Scientist: The target is 7,8-dihydroneopterin aldolase, and the binder is a nanobody. Residues are numbered sequentially along each chain.
Target sequence: MDKVFIKSLEVETIIGIWESEKKTKQKIILDIEISVDAKSASLKDTIDATINYQKVAERIIDFTSNSSFQLVETLAEAICEIILDEFLSKWVKVTVTKIKAVKDVSFVGVTIERTQEK
Starting nanobody: QVQLVESGGGLVQVGGSLRLSCVVSGSDADFLAMGWYRQAPGKRREMVADIGRRPRQYYAGSVKGRFTISRDNAKKTSYLQMNNVKPEDTGVYYCRLYVGEEYWGQGTQVTVSS

Predicted complex (target, then binder):
């Protein structure tokens, strides 16, 4: 499967179930993979023939930085839906990582994979 | 050719309500994924609410429980119901459509007064 990717996208957002987390933005890490048809895109060699990863990053930074979800799962689902709906991708994989959210653990998070079903 | 036109802005008292509308016109543009943004004086434009194809609704933390986004696909219209408004809700409200390309409306002013 051909993919465009965005790795280690750092965003500050309000996320978590604890009252202290609801008051202050924390840095999280997003990893995003999006299906593309690289062969077809290469035939036209234009940005409108593929996924514009700059526009994806800008959209997701803006959405995430303004969000205030409790669960990483909810944020990950929202990001998947945005990418499938707005960038017309057939497949997306999103990992949301919290940093040092658990004692003695550097990273915890969720990975969600979704496909266009409708 | 695709155009977004916001309406419904105006003056509203603290604790009051307004309903904003955004009508999409143009050829056969896909309407199903839209958002509302706002920009207060001297601040960056910020997301307020999003509605997606699997009709999930997402809200900025500052408006959760007070604002509701909805849409009428037959009328190609998105709505933002603003309840219990606060002074910090003052700003220009923009609707946004993204389907391969990004489209913005011209904005509608909302002013919250005491």
């Amino acid at each position: 499967m051909d993919k465009v990717f965005i790795k280690s996208l750092e965003v500050e957002t309000i996320i978590g179930i604890w009252e202290s987390e609801k008051k202050t933005k924390q840095k999280i890490i997003l990893d995003i993979e999006i299906s593309v048809d690289a062969k077809s895109a290469s035939l036209k060699d234009t940005i409108d023939a593929t996924i514009n990863y700059q526009k994806v990053a800008e959209r997701i930074i803006d959405f995430t930085s303004n969000s205030s979800f409790q669960l990483v799962e909810t944020l990950a689902e929202a990001i998947c839906e945005i990418i499938l709906d707005e960038f017309l991708s057939k497949w997306v994989k999103v990992t949301v990582t919290k940093i040092k959210a658990v004692k003695d653990v550097s990273f915890v998070g969720v990975t969600i994979e979704r496909t266009q079903e409708k | 050719q695709v155009q977004l036109v916001e309406s419904g802005g105006g003056l509203v008292q603290v604790g009051g309500s307004l309903r904003l509308s955004c009508v999409v016109s143009g050829s056969d543009a896909d309407f199903l994924a839209m958002g509302w943004y706002r920009q207060a004086p001297g601040k960056r434009r910020e997301m307020v609410a999003d509605i997606g194809r699997r009709p999930r609704q997402y809200y900025a933390g500052s408006v959760k429980g007070r604002f509701t986004i909805s849409r009428d696909n037959a009328k190609k219209t998105s709505y933002l119901q603003m309840n219990n408004v606060k002074p910090e809700d003052t700003g220009v409200y923009y609707c946004r459509l993204y389907v391969g390309e990004e489209y913005w409306g011209q904005g509608t002013q909302v002013t919250v007064s005491s």
The structures are computed models, and the effect of each change is inferred from how a structure prediction model scores the interface, not measured. The first variant carries two replacements, G52T in CDR2 and Y98T in CDR3. How does it do?

Colleague: It is predicted to strengthen binding by a large margin, so it becomes the current lead. The binder's Gly52 hardly meets the target, while Thr52 hydrogen-bonds to the target's Glu81 and rests against it. At 98, the bulky Tyr and the smaller Thr both sit against the target's Glu86. A likely reason for the gain is that glycine has no side chain to offer Glu81, but the two replacements aren't separated.

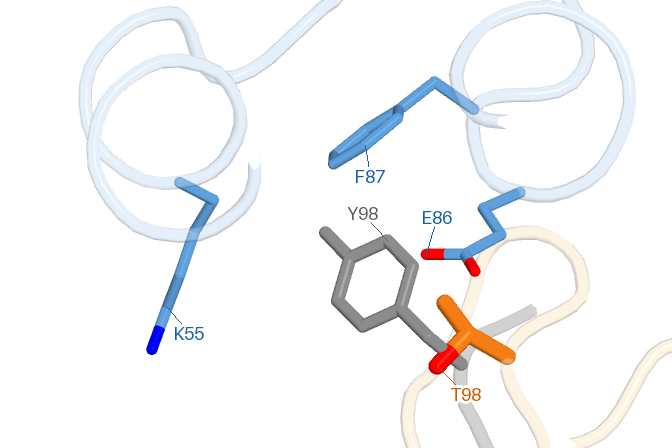
Y98T beside the target's Lys55, Glu86 and Phe87, with the old side chain in gray, the new one in orange and the target's residues in blue. Each close-up shows one of several predicted models, with close polar atoms joined by dashes; the discussion ignores those that don't recur across predictions.

Scientist: Next come R54S in CDR2 and G100I in CDR3, both made on that lead. What happens?

Colleague: Predicted affinity is lower, so the lead stays as it was. Arg54 packs along the target's Glu81 and forms salt bridges with Glu81 and Glu117; Ser54 keeps only a hydrogen bond to Glu81. Gly100 pairs backbone to backbone with the target's Glu86, whereas Ile100 leans on Leu88 instead. Losing a positive charge that faces acids probably hurts, though G100I may share the blame.

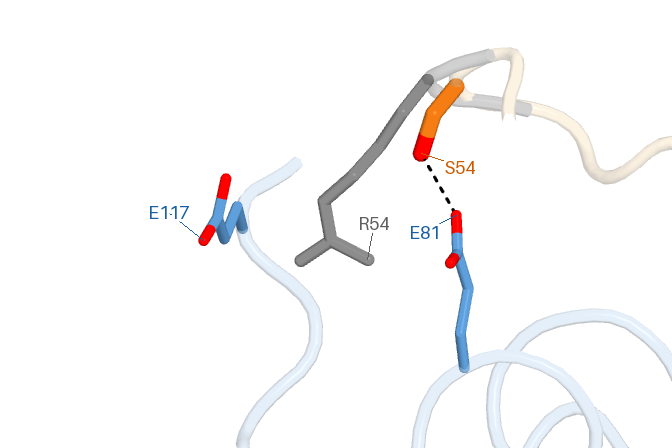
R54S beside the target's Glu81 and Glu117.

Scientist: What about R56S in CDR2 together with V99R in CDR3?

Colleague: This variant is predicted to strengthen binding, and both replacements are carried forward. Arg56 lies against the target's Glu81; the shorter Ser56 hydrogen-bonds to it. At 99, Val and Arg both pack on the target's Leu88. The contacts don't fully explain the gain. Perhaps an extra positive charge at 99 suits a surface this rich in acids, but no salt bridge appears there.

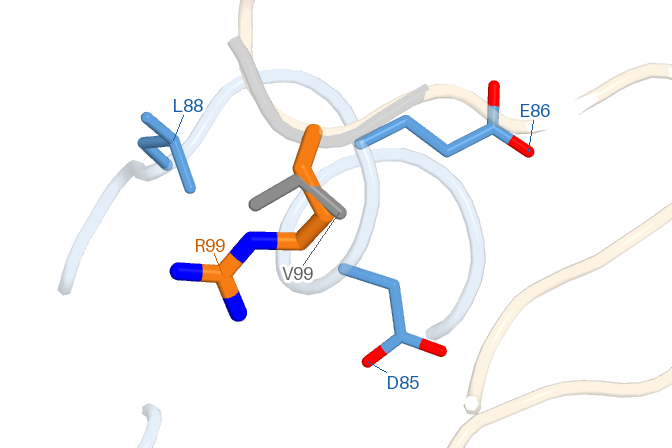
V99R beside the target's Asp85, Glu86 and Leu88.

Scientist: Now three at once: R53Y and R54K in CDR2, with G100Y in CDR3. Does the lead change?

Colleague: No, the variant is predicted to weaken binding. Tyr53 keeps what Arg53 has, a backbone hydrogen bond to the target's Asp85 and packing against it. Lys54 still packs on Glu81 but loses the salt bridge. Tyr100 gives up the backbone pairing with Glu86 and settles on Leu88. The lost pairings are the likeliest reason, and the model can't say which replacement matters most.

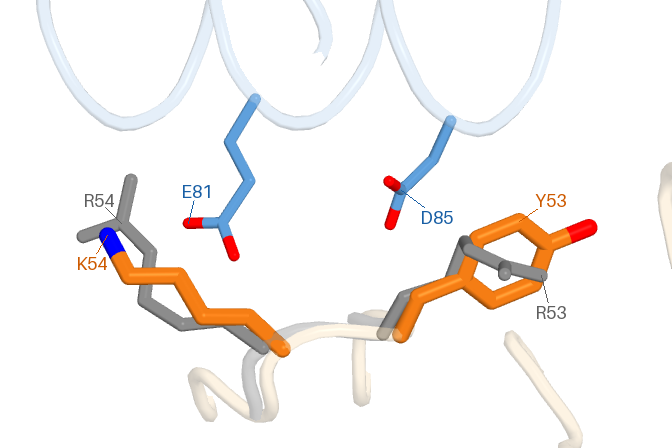
R53Y and R54K beside the target's Glu81 and Asp85.

Scientist: And A33L in CDR1, with T52S and Y58F in CDR2?

Colleague: Predicted affinity is far lower, and the lead stands. Phe58 keeps Tyr58's packing on the target's Phe63, Phe69, Ala78 and Glu81 but loses the hydrogen bond to Glu81, since phenylalanine has no hydroxyl. Ser52 keeps its hydrogen bond to Glu81 without Thr52's packing. Leu33 moves from Asp85 to Glu86, and Arg53 loses its backbone hydrogen bond to Asp85. The missing hydroxyl at 58 is one plausible cause among several.

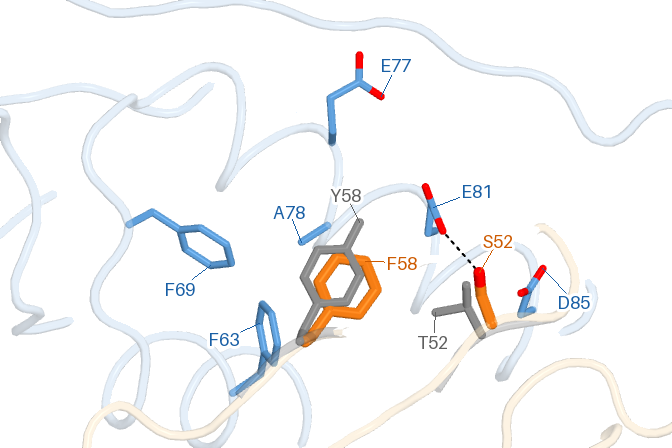
Y58F and T52S beside the target's Phe63, Phe69, Glu77, Ala78, Glu81 and Asp85.

Scientist: Try S56N in CDR2 and G100T in CDR3.

Colleague: That pair is predicted to weaken binding, so neither is kept. Asn56 holds the hydrogen bond to the target's Glu81 and even adds packing, so nothing visible is lost there. Thr100, however, trades Gly100's backbone pairing with Glu86 for packing on Leu88. That exchange may well be the cost, as a side chain at 100 seems to disturb the pairing.

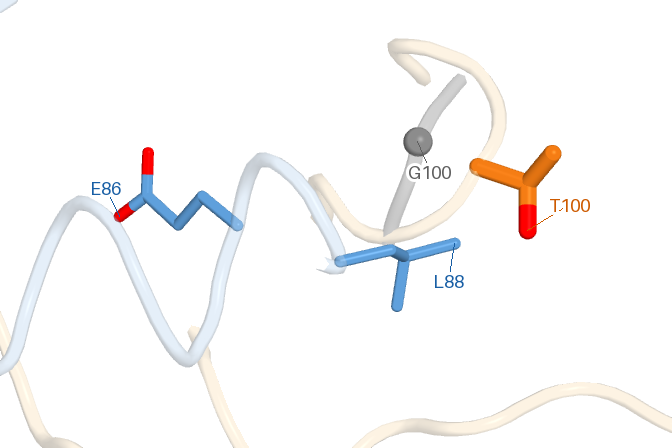
G100T beside the target's Glu86 and Leu88.

Scientist: The next variant has S56V and Y59W in CDR2 and R96K in CDR3. Lysine keeps the charge at 96, so is that enough?

Colleague: Not in this company: the variant is predicted to weaken binding strongly. Arg96 packs on the target's Arg59, despite the like charge, and forms a salt bridge with Glu86. Lys96 has no lasting contact. Val56 loses the hydrogen bond to Glu81, as a hydrocarbon side chain must, and Trp59 touches the target as lightly as Tyr59 does. The whole nanobody also shifts on the target, so no single replacement can be blamed.

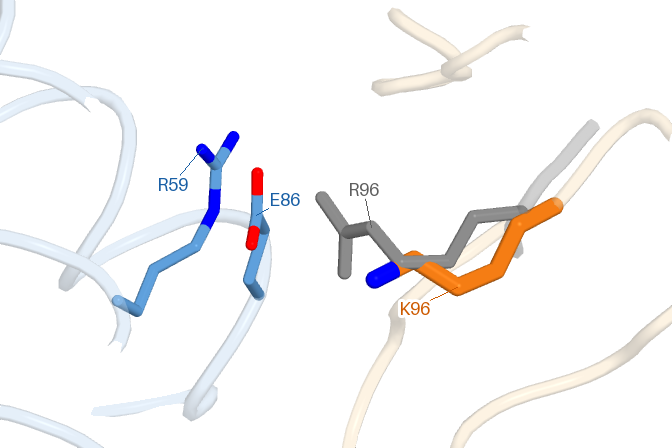
R96K beside the target's Arg59 and Glu86.

Scientist: Here R53S and R54K in CDR2 join T98A in CDR3. R54K has appeared before, in other company.

Colleague: This time predicted affinity is higher, and the variant becomes the current lead. Ser53 keeps the backbone hydrogen bond to the target's Asp85 and adds one from its side chain. Lys54 keeps both the packing and the salt bridge with Glu81. Ala98 still rests on Glu86, as Thr98 does. A small polar side chain at 53 probably suits Asp85, though the gain belongs to the set.

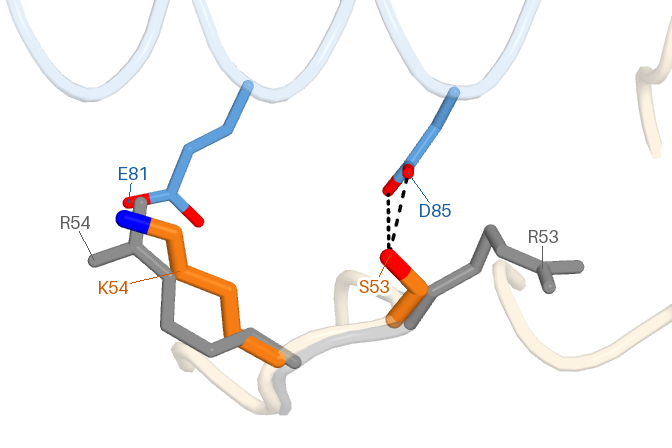
R54K and R53S beside the target's Glu81 and Asp85.

Scientist: On that new lead, take K54N and Y58I in CDR2 and A98N in CDR3.

Colleague: The variant is predicted to weaken binding by a wide margin. Asn54 packs on the target's Glu81 but can't form the salt bridge Lys54 makes. Ile58 still reaches Phe63 and Phe69, yet drops Ala78 and Glu81, including the hydrogen bond. Asn98 gains a hydrogen bond to Glu86, which evidently doesn't compensate. Two lost polar links to Glu81 are a reasonable explanation.

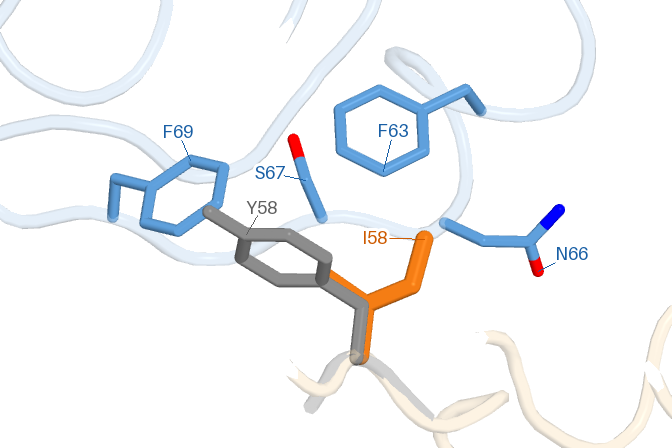
Y58I beside the target's Phe63, Asn66, Ser67 and Phe69, with the old binder laid onto the new pose.

Scientist: What do D50S, S53D and Y59G do, all in CDR2?

Colleague: Together they make predicted affinity far lower, and the lead is unchanged. Asp50 forms a salt bridge with the target's Arg59; Ser50 manages only a hydrogen bond. Asp53 keeps the backbone hydrogen bond to Asp85 but puts its own negative charge beside that acid. Gly59 changes little, as Tyr59 has only slight contact. Charge looks wrong at both 50 and 53, which likely explains much of the loss.

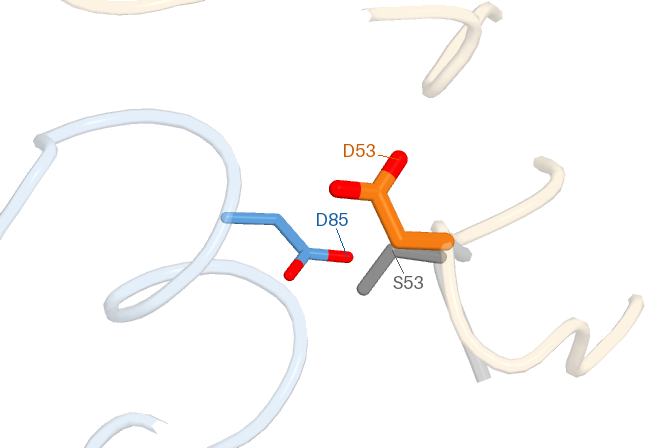
S53D beside the target's Asp85.

Scientist: Then D50V with T52A, again in CDR2?

Colleague: Predicted affinity drops here too, though less severely. Val50 has no charge to pair with the target's Arg59 and only grazes it. Ala52 still packs on Glu81 but loses Thr52's hydrogen bond. Both replacements swap a polar side chain for one that can't answer a charged partner, a likely reason for the loss.

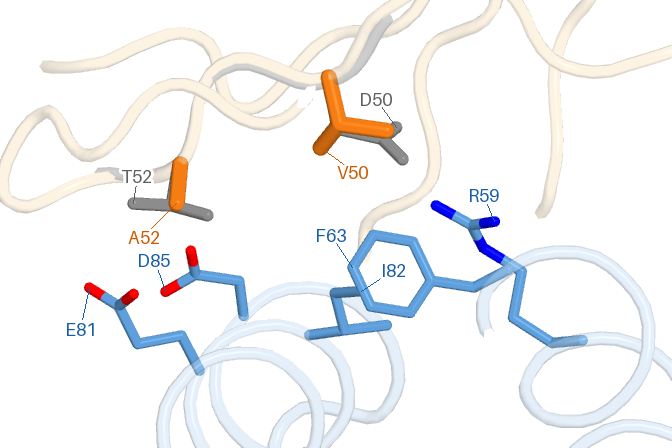
T52A and D50V beside the target's Arg59, Phe63, Glu81, Ile82 and Asp85.

Scientist: In CDR3, consider R96H and A98T. The second restores an earlier residue.

Colleague: The pair is predicted to weaken binding, so Arg96 and Ala98 remain. His96 finds no stable partner, losing Arg96's packing on the target's Arg59 and its salt bridge with Glu86. Thr98 rests on Glu86 just as Ala98 does. The lost salt bridge is the more visible change, but this variant can't isolate it.

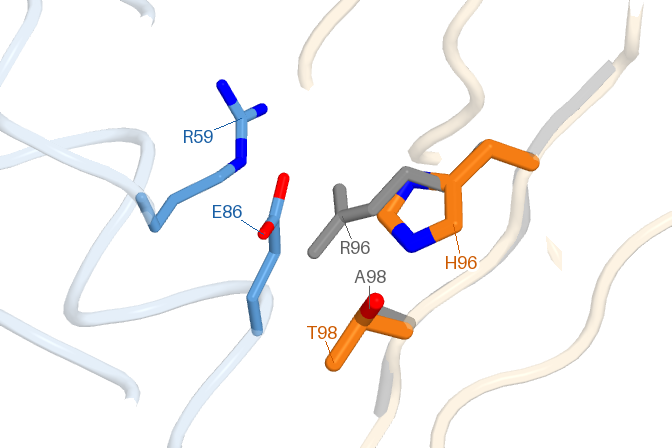
A98T and R96H beside the target's Arg59 and Glu86.

Scientist: Y58K in CDR2 and R96G in CDR3 come next.

Colleague: Predicted affinity falls sharply. The model no longer places the nanobody with confidence, so new contacts can't be read. In the lead, Tyr58 packs on the target's Phe63, Phe69, Ala78 and Glu81, and Arg96 pairs with Glu86. Lysine lacks the aromatic ring and glycine lacks any side chain, so both anchors are probably compromised.

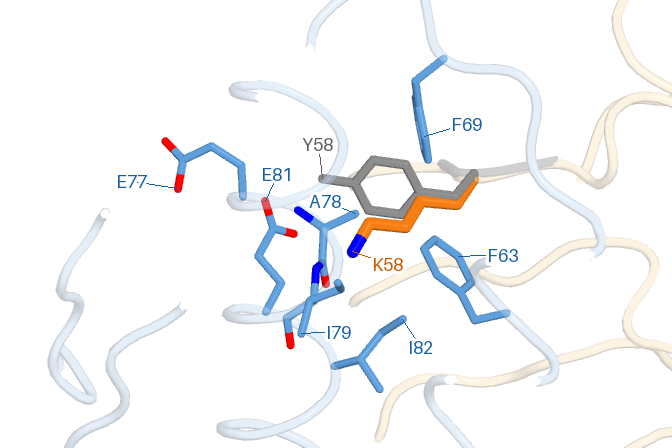
Y58K beside the target's Phe63, Phe69, Glu77, Ala78, Ile79, Glu81 and Ile82, with the variant laid onto the earlier design's pose.

Scientist: How about Y58L in CDR2 with A98W in CDR3?

Colleague: It is predicted to weaken binding greatly, even though Trp98 gains contacts: it packs on the target's Lys55, Glu86 and Phe87 and hydrogen-bonds to Glu86's backbone. Leu58 keeps Phe63 but loses Phe69, Ala78 and Glu81, along with the hydrogen bond. The nanobody also shifts position. Trp98 may be too bulky for the lead's arrangement, or Leu58 may be the problem; the two aren't separated.

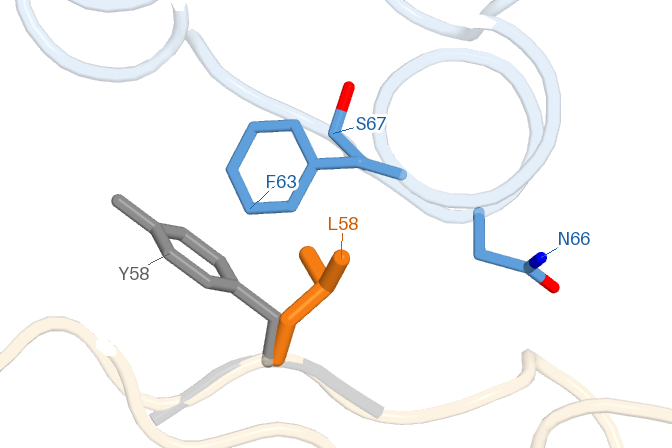
Y58L beside the target's Phe63, Asn66 and Ser67, with the old binder laid onto the new pose.

Scientist: Now K54L and Y58E in CDR2, plus R99S in CDR3.

Colleague: Again the prediction is much weaker binding, with no trustworthy placement of the nanobody. What is at stake is Lys54's salt bridge with the target's Glu81, Tyr58's packing and hydrogen bond, and Arg99's packing on Leu88. The variant removes two positive charges and adds a negative one opposite an acidic surface, so repulsion is a plausible reason.

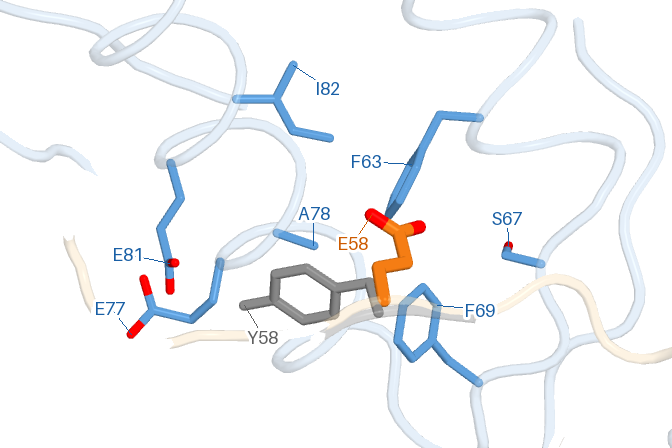
Y58E beside the target's Phe63, Ser67, Phe69, Glu77, Ala78, Glu81 and Ile82, with the variant laid onto the earlier design's pose.

Scientist: And T52N in CDR2, with R96H and A98E in CDR3?

Colleague: Predicted affinity is far lower, and the placement is uncertain once more. The lead has Thr52 on the target's Glu81, and Arg96 and Ala98 on Glu86. Glu98 would bring a negative charge towards Glu86 just as Arg96's positive charge disappears, which probably works against binding. The current lead therefore stands as the best design overall.

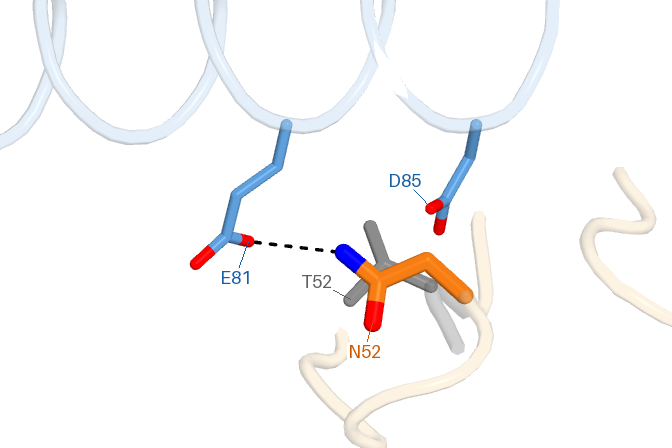
T52N beside the target's Glu81 and Asp85.

Scientist: So what is its full sequence?

Colleague: It combines G52T, R53S, R54K, R56S, Y98A and V99R, and is predicted to bind far more strongly than the start.
Final nanobody: QVQLVESGGGLVQVGGSLRLSCVVSGSDADFLAMGWYRQAPGKRREMVADITSKPSQYYAGSVKGRFTISRDNAKKTSYLQMNNVKPEDTGVYYCRLARGEEYWGQGTQVTVSS

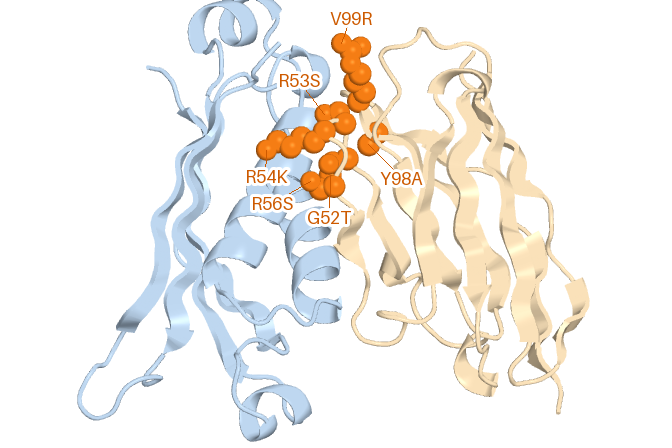
The whole final complex, with the target in pale blue, the binder in pale orange and the side chains that differ from the start as orange spheres.

Scientist: What does this target want from a binder, then?

Colleague: The predictions favor matching its charges. The target's Glu81, Asp85 and Glu86 form an acidic stretch, with Arg59 nearby. Opposite them, position 54 favors a positive side chain that reaches Glu81, and 96 favors arginine; lysine, histidine and glycine all lose there. Position 50 favors aspartate, facing Arg59.

Tyr58 looks like the central anchor, needing both ring and hydroxyl: Phe, Ile, Leu, Lys and Glu all come with large losses, though always beside other replacements. Threonine does best at 52, and serine at 53 and 56. At 98, small alanine is favored over larger or acidic side chains, while 99 favors arginine, for reasons less clear. Gly100 is best left alone, since every side chain tried there loses the backbone pairing with Glu86.

What to avoid is new negative charge near those acids, and greasy replacements where a polar link exists. Most of these replacements were tested in groups, so each lesson is a lead to test singly, not a settled rule.